# A helical minibinder against a bacterial DUF6036 protein

The starting design is a 63-residue minibinder that lays its third helix across a bacterial DUF6036 domain-containing protein.

Target: MRRPVDPAAVTRLLEALGRHARGPGGVYLTGGATALLLGWRGSTNDVDIKLDPEPDGVFEAIAALKNELDVNIELASPDLFIPELSDWRERSTFVGQFGPLRVFHYDLRAQALAKVARGADRDVSDVRAMLARGLVSREELRAAFESMRPRIIRFPRLDEARFADALARVCALEELT

Starting binder: SEAERFIEELERLLRQTRDPDVAAELRRMIADLRRNPSQPEDAGRSLEQRLRMLEYEVEAEGR

Predicted starting complex, target first:
């Protein structure tokens, strides 16, 4: 079993990716890696990322670093599971420069909505933490949901009515104190 | 179609891989694309990126 990932392990991974990259690129952190670095989780099992643009040599580096650092790195991002928001790049927040790589947190609205759609207990807990910390607002999530609504039909694991109901339920929950 | 292209590539990798975790992911992706062939109209760039990483991993099994 791989060891849980802590914030230092994410930083070491990003530094190593920067050293291996043979050109410029963008790395967008999602899921547990974002939760860890923004501080509402203490550890995660996976480091999920999206590459945009893709740095030269990055797949080779990811394969090597998964074993070298004993970290599960996956190419997974919200837009595999829910419709892409047209302004996701502008809404992504800069983390830092690691060699030729610029690193961001992927659009937090999209991250929260992907968690709402999945709807596991941990996902709901994550969205409540994001709302309580002011990282996203209920109004932002509702607006982003409405903007993606016509494209939900394209996603095989989504049902528009269930997604809308899940969002309404999460938005109705009282903030954590 | 774009979905058919993705499915052909994923099925090729599924026949090649010896890693059961990779095989499970490939089957999941194929099932999703068959259920809704329009997914690549929105998610095509991220699907392509994931496909290329899986391709690299499967090819590396043979080294």
């Amino acid at each position: 079993m791989r060891r849980p990932v802590d914030p230092a392990a994410v930083t070491r991974l990003l530094e190593a990716l920067g050293r291996h990259a043979r050109g410029p690129g963008g790395v967008y952190l999602t899921g547990g890696a974002t939760a860890l670095l923004l501080g509402w989780r203490g550890s995660t099992n996976d480091v999920d990322i999206k590459l945009d643009p893709e740095p030269d040599g990055v797949f080779e580096a990811i394969a090597a670093l998964k074993n070298e650092l004993d970290v599960n790195i996956e190419l997974a991002s919200p837009d595999l599971f829910i419709p892409e928001l047209s302004d996701w790049r502008e809404r992504s927040t800069f983390v830092g420069q690691f060699g030729p790589l610029r690193v961001f947190h992927y659009d937090l609205r999209a991250q929260a909505l992907a968690k709402v759609a999945r709807g596991a207990d941990r996902d709901v807990s994550d969205v409540r933490a994001m709302l309580a910390r002011g990282l996203v607002s209920r109004e932002e999530l509702r607006a982003a949901f409405e903007s993606m609504r016509p494209r939900i039909i394209r996603f095989p694991r989504l049902d528009e009515a269930r997604f809308a109901d899940a969002l309404a339920r999460v938005c109705a929950l009282e903030e954590l104190t | 179609s774009e979905a058919e292209r993705f499915i052909e590539e994923l099925e090729r990798l599924l026949r090649q891989t010896r890693d059961p975790d990779v095989a499970a992911e490939l089957r999941r992706m194929i099932a999703d694309l068959r259920r809704n062939p329009s997914q690549p109209e929105d998610a095509g760039r991220s699907l392509e990126q994931r496909l290329r990483m899986l391709e690299y991993e499967v090819e590396a099994e043979g080294r």

Binder Q49, M53 and Y56 cover a largely hydrophobic patch around target F59, while binder N36, Q39 and D42 meet the target's R154–R157 stretch. Structures and changes in binding are all computed, not measured. Each step mutates the parent, the best binder so far.

## The third helix and its flanks

How do N36Y, M53F and E57L change affinity for the target? N36 touches target R154 and P156, M53 nestles against target F59, I62, A63 and L75, and E57 pairs with target K66.

Result: They probably lower it greatly. No reliable pose emerges, so contacts cannot explain the loss.

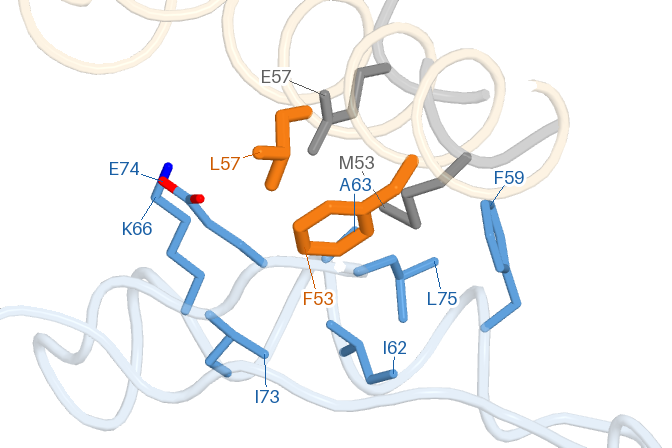
M53F and E57L near target F59, I62 and K66, with old side chains gray, new ones orange and the target's residues blue. These views use one predicted model apiece and draw its polar contacts as dashes; some don't hold up in repeat predictions, and the text doesn't count them.

How would D42E, Q49R and R50N change the interaction? D42 pairs with target R151 and R154, Q49 hydrogen-bonds to target L51 and E54, and R50 touches target L80.

Result: They would greatly weaken the predicted binding. The binder's placement becomes uncertain, leaving the cause open.

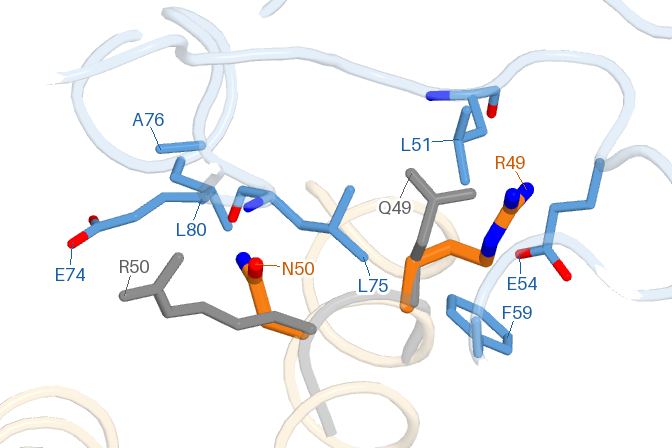
Q49R and R50N, laid onto the parent's pose, near target E54, F59 and L80.

Do E25Q, N36Y and D42Y sacrifice binding strength? E25 has no lasting contact, N36 touches target R154 and P156, and D42 holds its two salt bridges.

Result: No, predicted strength improves, and this becomes the parent. The pose shifts: Q25 meets target E74, Y36 lies against target P156 and R157, Y42 against target F155 and P156, and binder D19 and D21 pair with target R2. Aromatic rings plausibly suit the proline and phenylalanine, and neutral Q25 may avoid repelling the glutamate.

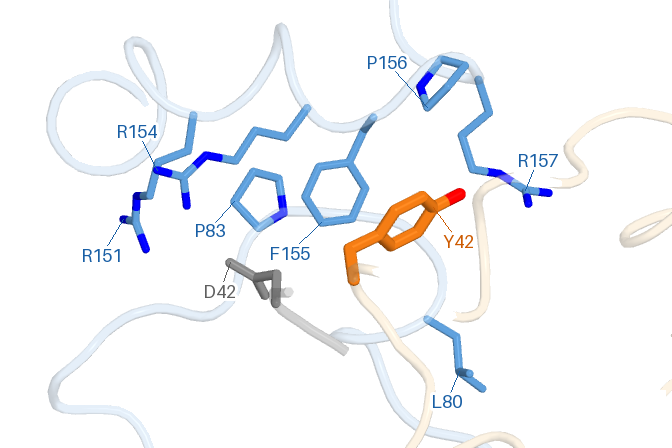
D42Y beside target R154, F155 and P156.

Is this binder improved by D21E, Q25R and E57Q? D21 pairs with target R2 and touches target N72, Q25 rests on target E74, and E57 pairs with target K66.

Result: It appears not; predicted binding worsens sharply. R25 pairs with target E74 but sits near positive K66, while binder R28 loses its own bridge to E74. Neutral Q57 cannot form a salt bridge. The added positive charge may disrupt the existing pairings.

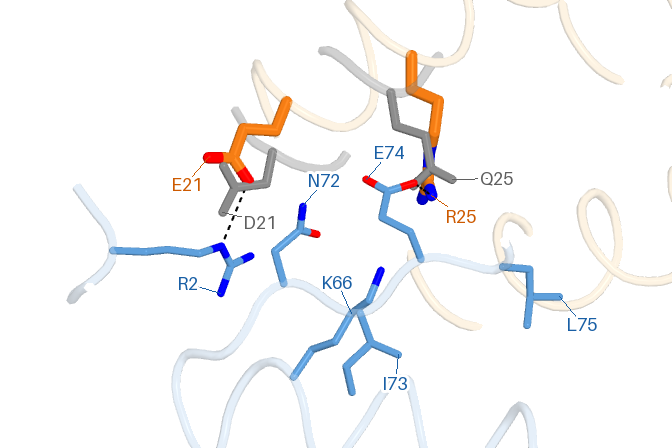
Q25R and D21E near target R2, K66 and E74.

## The hydrophobic patch and the proline loop

How do Y42L and Q49M change affinity? Y42 covers target F155 and P156; Q49 hydrogen-bonds to target L51 and E54 and touches target F59 and L75.

Result: They probably lower it substantially. L42 makes no lasting contact, and M49 touches target E54 and F59 without hydrogen bonds. Hydrophobicity seems a poor substitute for a ring's reach or an amide's bonding.

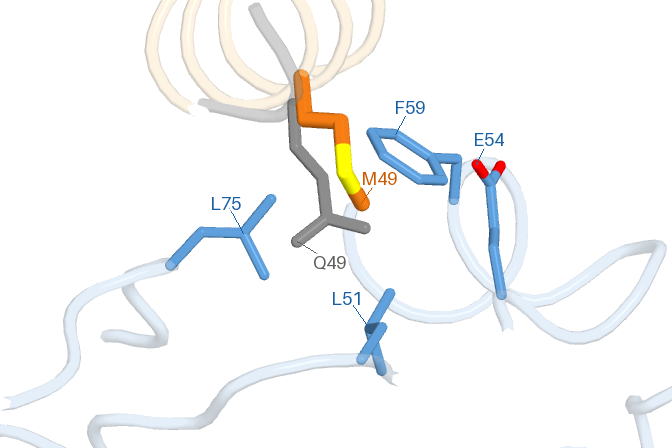
Q49M among target L51, E54, F59 and L75.

How would D32W, R52K and M53Y change the interaction? D32 pairs with target R157, R52 with target E54, and M53 fills the patch around target F59.

Result: They would weaken it considerably in the model. K52 keeps its contacts, W32 trades the salt bridge for target L80, and Y53 loses target A63. The missing charge pair or the stiffer ring may be responsible.

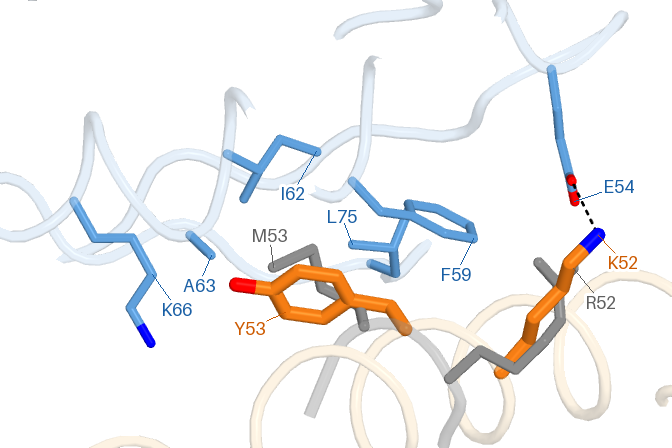
M53Y and R52K near target E54, F59 and I62.

Do D19I, Y36W and R52Y sacrifice binding strength? D19 pairs with target R2 and K66, Y36 covers target P156 and R157, and R52 pairs with target E54.

Result: Yes, much predicted strength is sacrificed. No dependable pose remains, perhaps because two paired charges disappear.

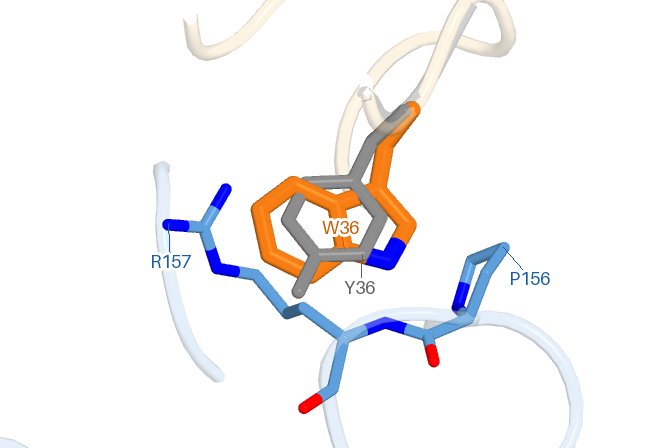
Y36W, laid onto the parent's pose, beside target P156 and R157.

Is this binder improved by Q25N, R28H and Q49L? Q25 touches target E74, R28 pairs with it, and Q49 hydrogen-bonds to target L51 and E54.

Result: It appears not; expected binding is far worse, and the model cannot place the binder reliably. Leucine's inability to hydrogen-bond may contribute, as with M49.

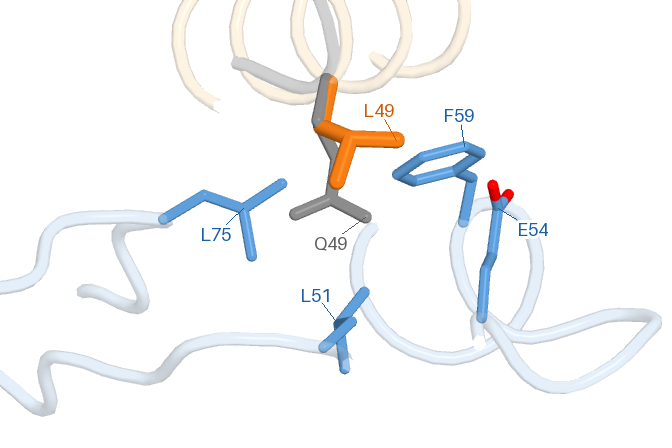
Q49L near target L51, E54 and F59.

How do Q39E, Y42F and E57L change affinity? Q39 grazes target L80 and R157, Y42 covers target F155 and P156, and E57 touches target A63 and pairs with target K66.

Result: They probably raise it, and all three carry forward. E39 pairs with target R157, F42 keeps the ring's contacts, and L57 meets target I62 and A63. Binder D21 gains a bridge to target K66, perhaps compensating while leucine extends the hydrophobic contact. E57L also appeared in the first step, so its company seems to matter.

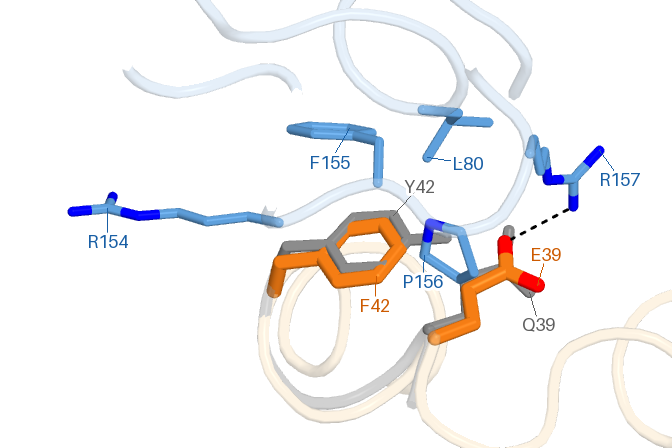
Y42F and Q39E near target F155, P156 and R157.

## Around target K66 and E74

How would V22I, R50V and L57D change the interaction? V22 brushes target K66, R50 hydrogen-bonds to the backbone of target L75, and L57 touches target I62 and A63.

Result: They would markedly weaken the modelled binding. I22 makes no lasting contact, and V50 loses the hydrogen bond. D57 pairs with target K66, but binder D19 and D21 lose that partner, so the new bridge may merely displace others.

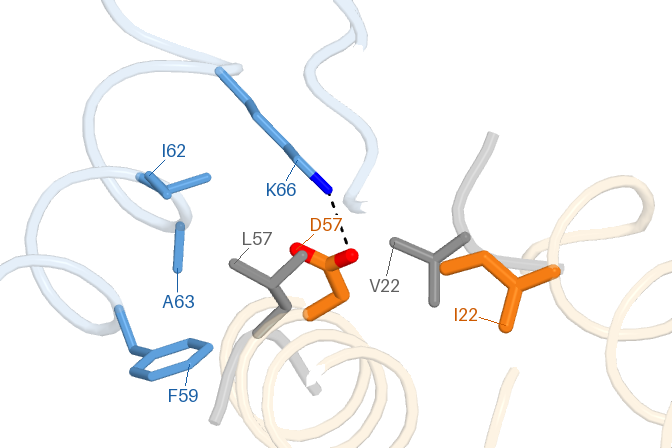
L57D and V22I near target I62, A63 and K66.

Do Q25D, E39P and R52K sacrifice binding strength? Q25 touches target E74, E39 pairs with target R157, and R52 with target E54.

Result: Yes, predicted strength falls steeply. The pose shifts, and D25 pairs with target K66 beside the like-charged E74, while binder D19 and D21 lose K66. P39 gives up its salt bridge, and K52 keeps its contacts. Repulsion at position 25 may contribute.

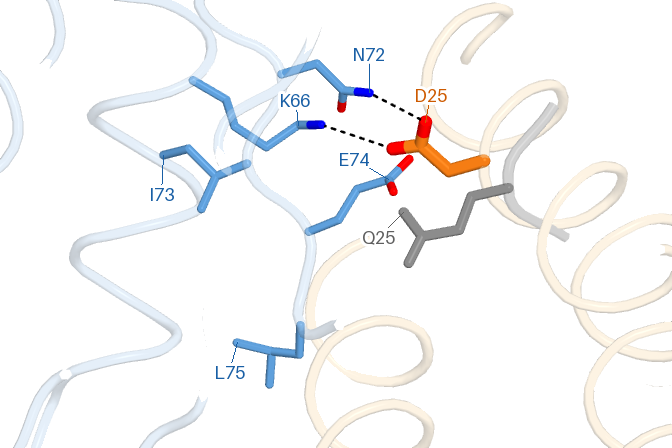
Q25D among target K66, N72 and E74.

Is this binder improved by Q25K and R52Y? Q25 rests on target E74, and R52 pairs with target E54 and touches target F59.

Result: It appears not; predicted binding is much poorer, with no trustworthy pose. Tyrosine cannot replace the charge pair, and lysine may be unwelcome near target K66.

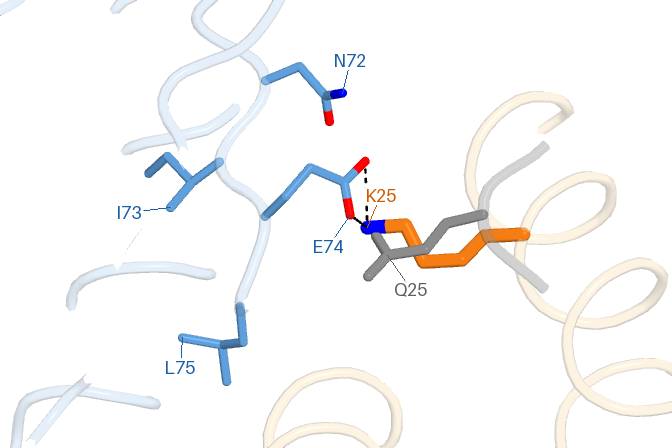
Q25K near target N72 and E74.

## Ring contacts and neighbouring salt bridges

How do F42Y and Y56V change affinity? F42 covers target F155 and P156, and Y56 touches target F59 and E60.

Result: They probably raise it, giving a new parent. Both replacements keep the same partners, and binder E39 loses its bridge to target R157. The contacts do not explain the gain.

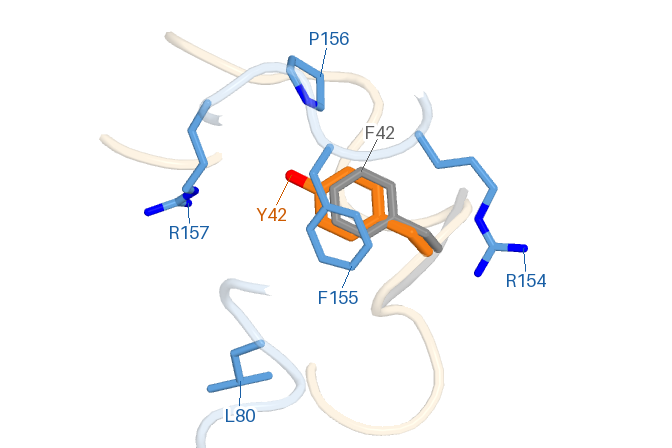
F42Y beside target F155 and P156.

How would D32N and Y36G change the interaction? D32 pairs with target R157, and Y36 covers target P156 and R157.

Result: They are expected to weaken it severely. Both new residues hydrogen-bond to target R157, but the salt bridge and ring are gone, and binder Y42 loses target P156. Hydrogen bonds apparently do not make up for these losses.

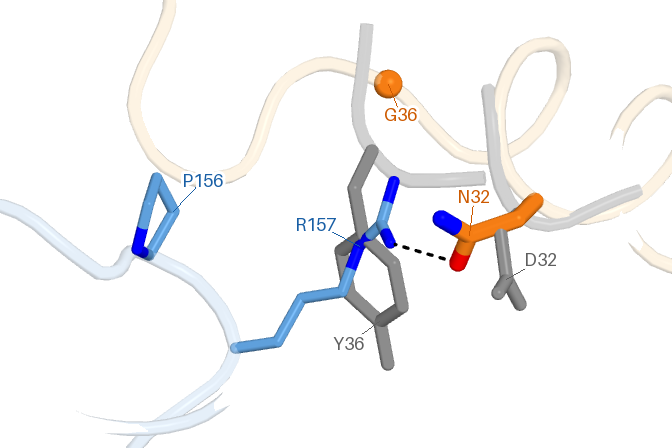
Y36G and D32N beside target P156 and R157.

Do D19L, R28M and Y36R sacrifice binding strength? D19 pairs with target K66, R28 with target E74, and Y36 lies against target P156 and R157.

Result: Yes, the predicted loss is large, and no convincing pose forms. Removing two paired charges and putting arginine near target R157 could each contribute.

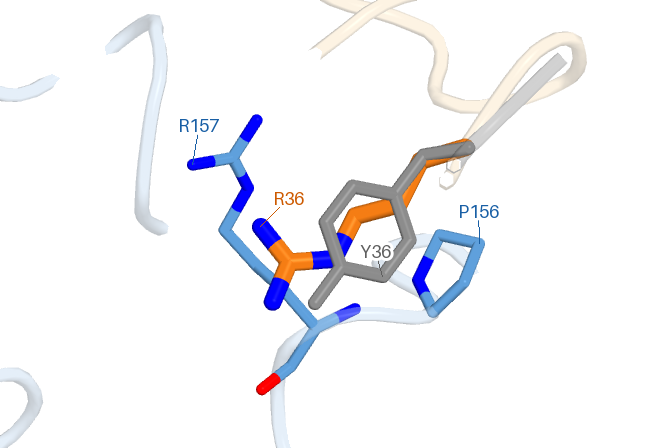
Y36R, laid onto the parent's pose, near target P156 and R157.

Is this binder improved by R28K, E39L and S46P? R28 pairs with target E74, E39 grazes target R157, and S46 brushes target D79 and L80.

Result: It appears not; computed binding drops sharply, and the pose is unresolved. Proline may distort the third helix.

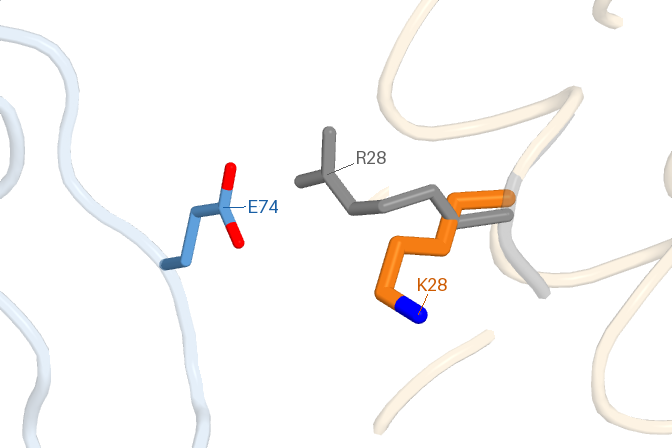
R28K, laid onto the parent's pose, near target E74.

How do Q25R, A43Y and R52Q change affinity? Q25 touches target E74, A43 skims target L80, and R52 pairs with target E54.

Result: They probably lower it greatly, leaving no credible pose. Losing the charge at position 52 or adding one at 25 may be to blame.

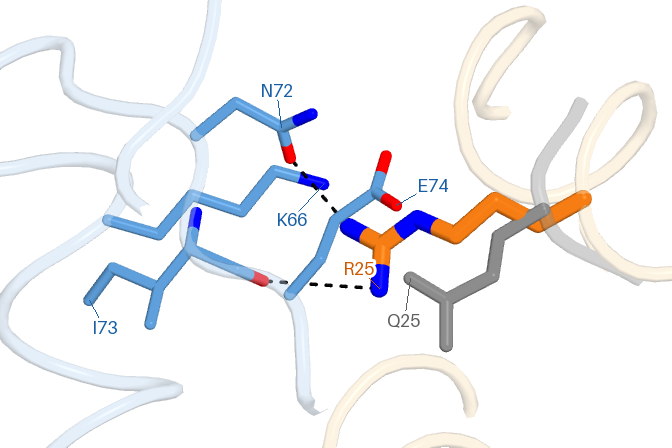
Q25R near target K66, N72 and E74.

## What the target wants

The best design comes from the F42Y and Y56V step. It carries E25Q, N36Y, Q39E, D42Y, Y56V and E57L, and is predicted to bind far better than the start, with a confidently modelled interface.

Final binder: SEAERFIEELERLLRQTRDPDVAAQLRRMIADLRRYPSEPEYAGRSLEQRLRMLEVLVEAEGR

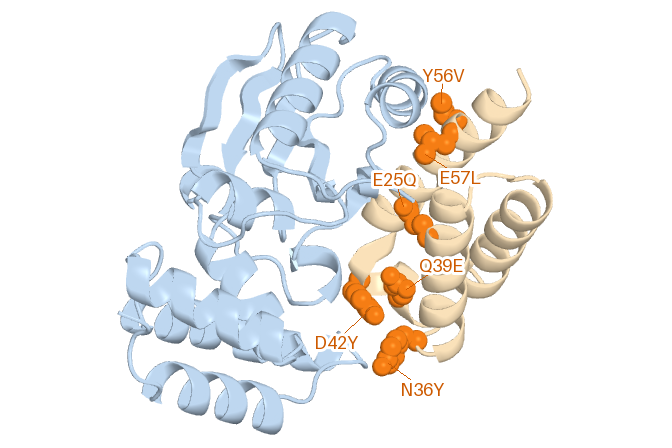
The whole final complex, with the target pale blue, the binder pale orange and side chains that differ from the start as orange spheres.

No mutation is tested alone, so each preference is an inference. The predictions favor tyrosine at binder position 36 and tyrosine or phenylalanine at 42, over the target's F155–R157 loop. On the patch around target F59 and A63, they favor hydrophobic M53, V56 and L57, flanked by Q49 and R50 hydrogen-bonding to target E54 and the L75 backbone.

Around these, they favor binder D19, D21 and D32 facing target K66, R2 and R157, and binder R28 and R52 facing target E74 and E54, with neutral glutamine at binder position 25. They argue against charge at 25, rings at 53, hydrophobic replacements at 49, proline in the third helix, and new salt bridges that displace existing ones.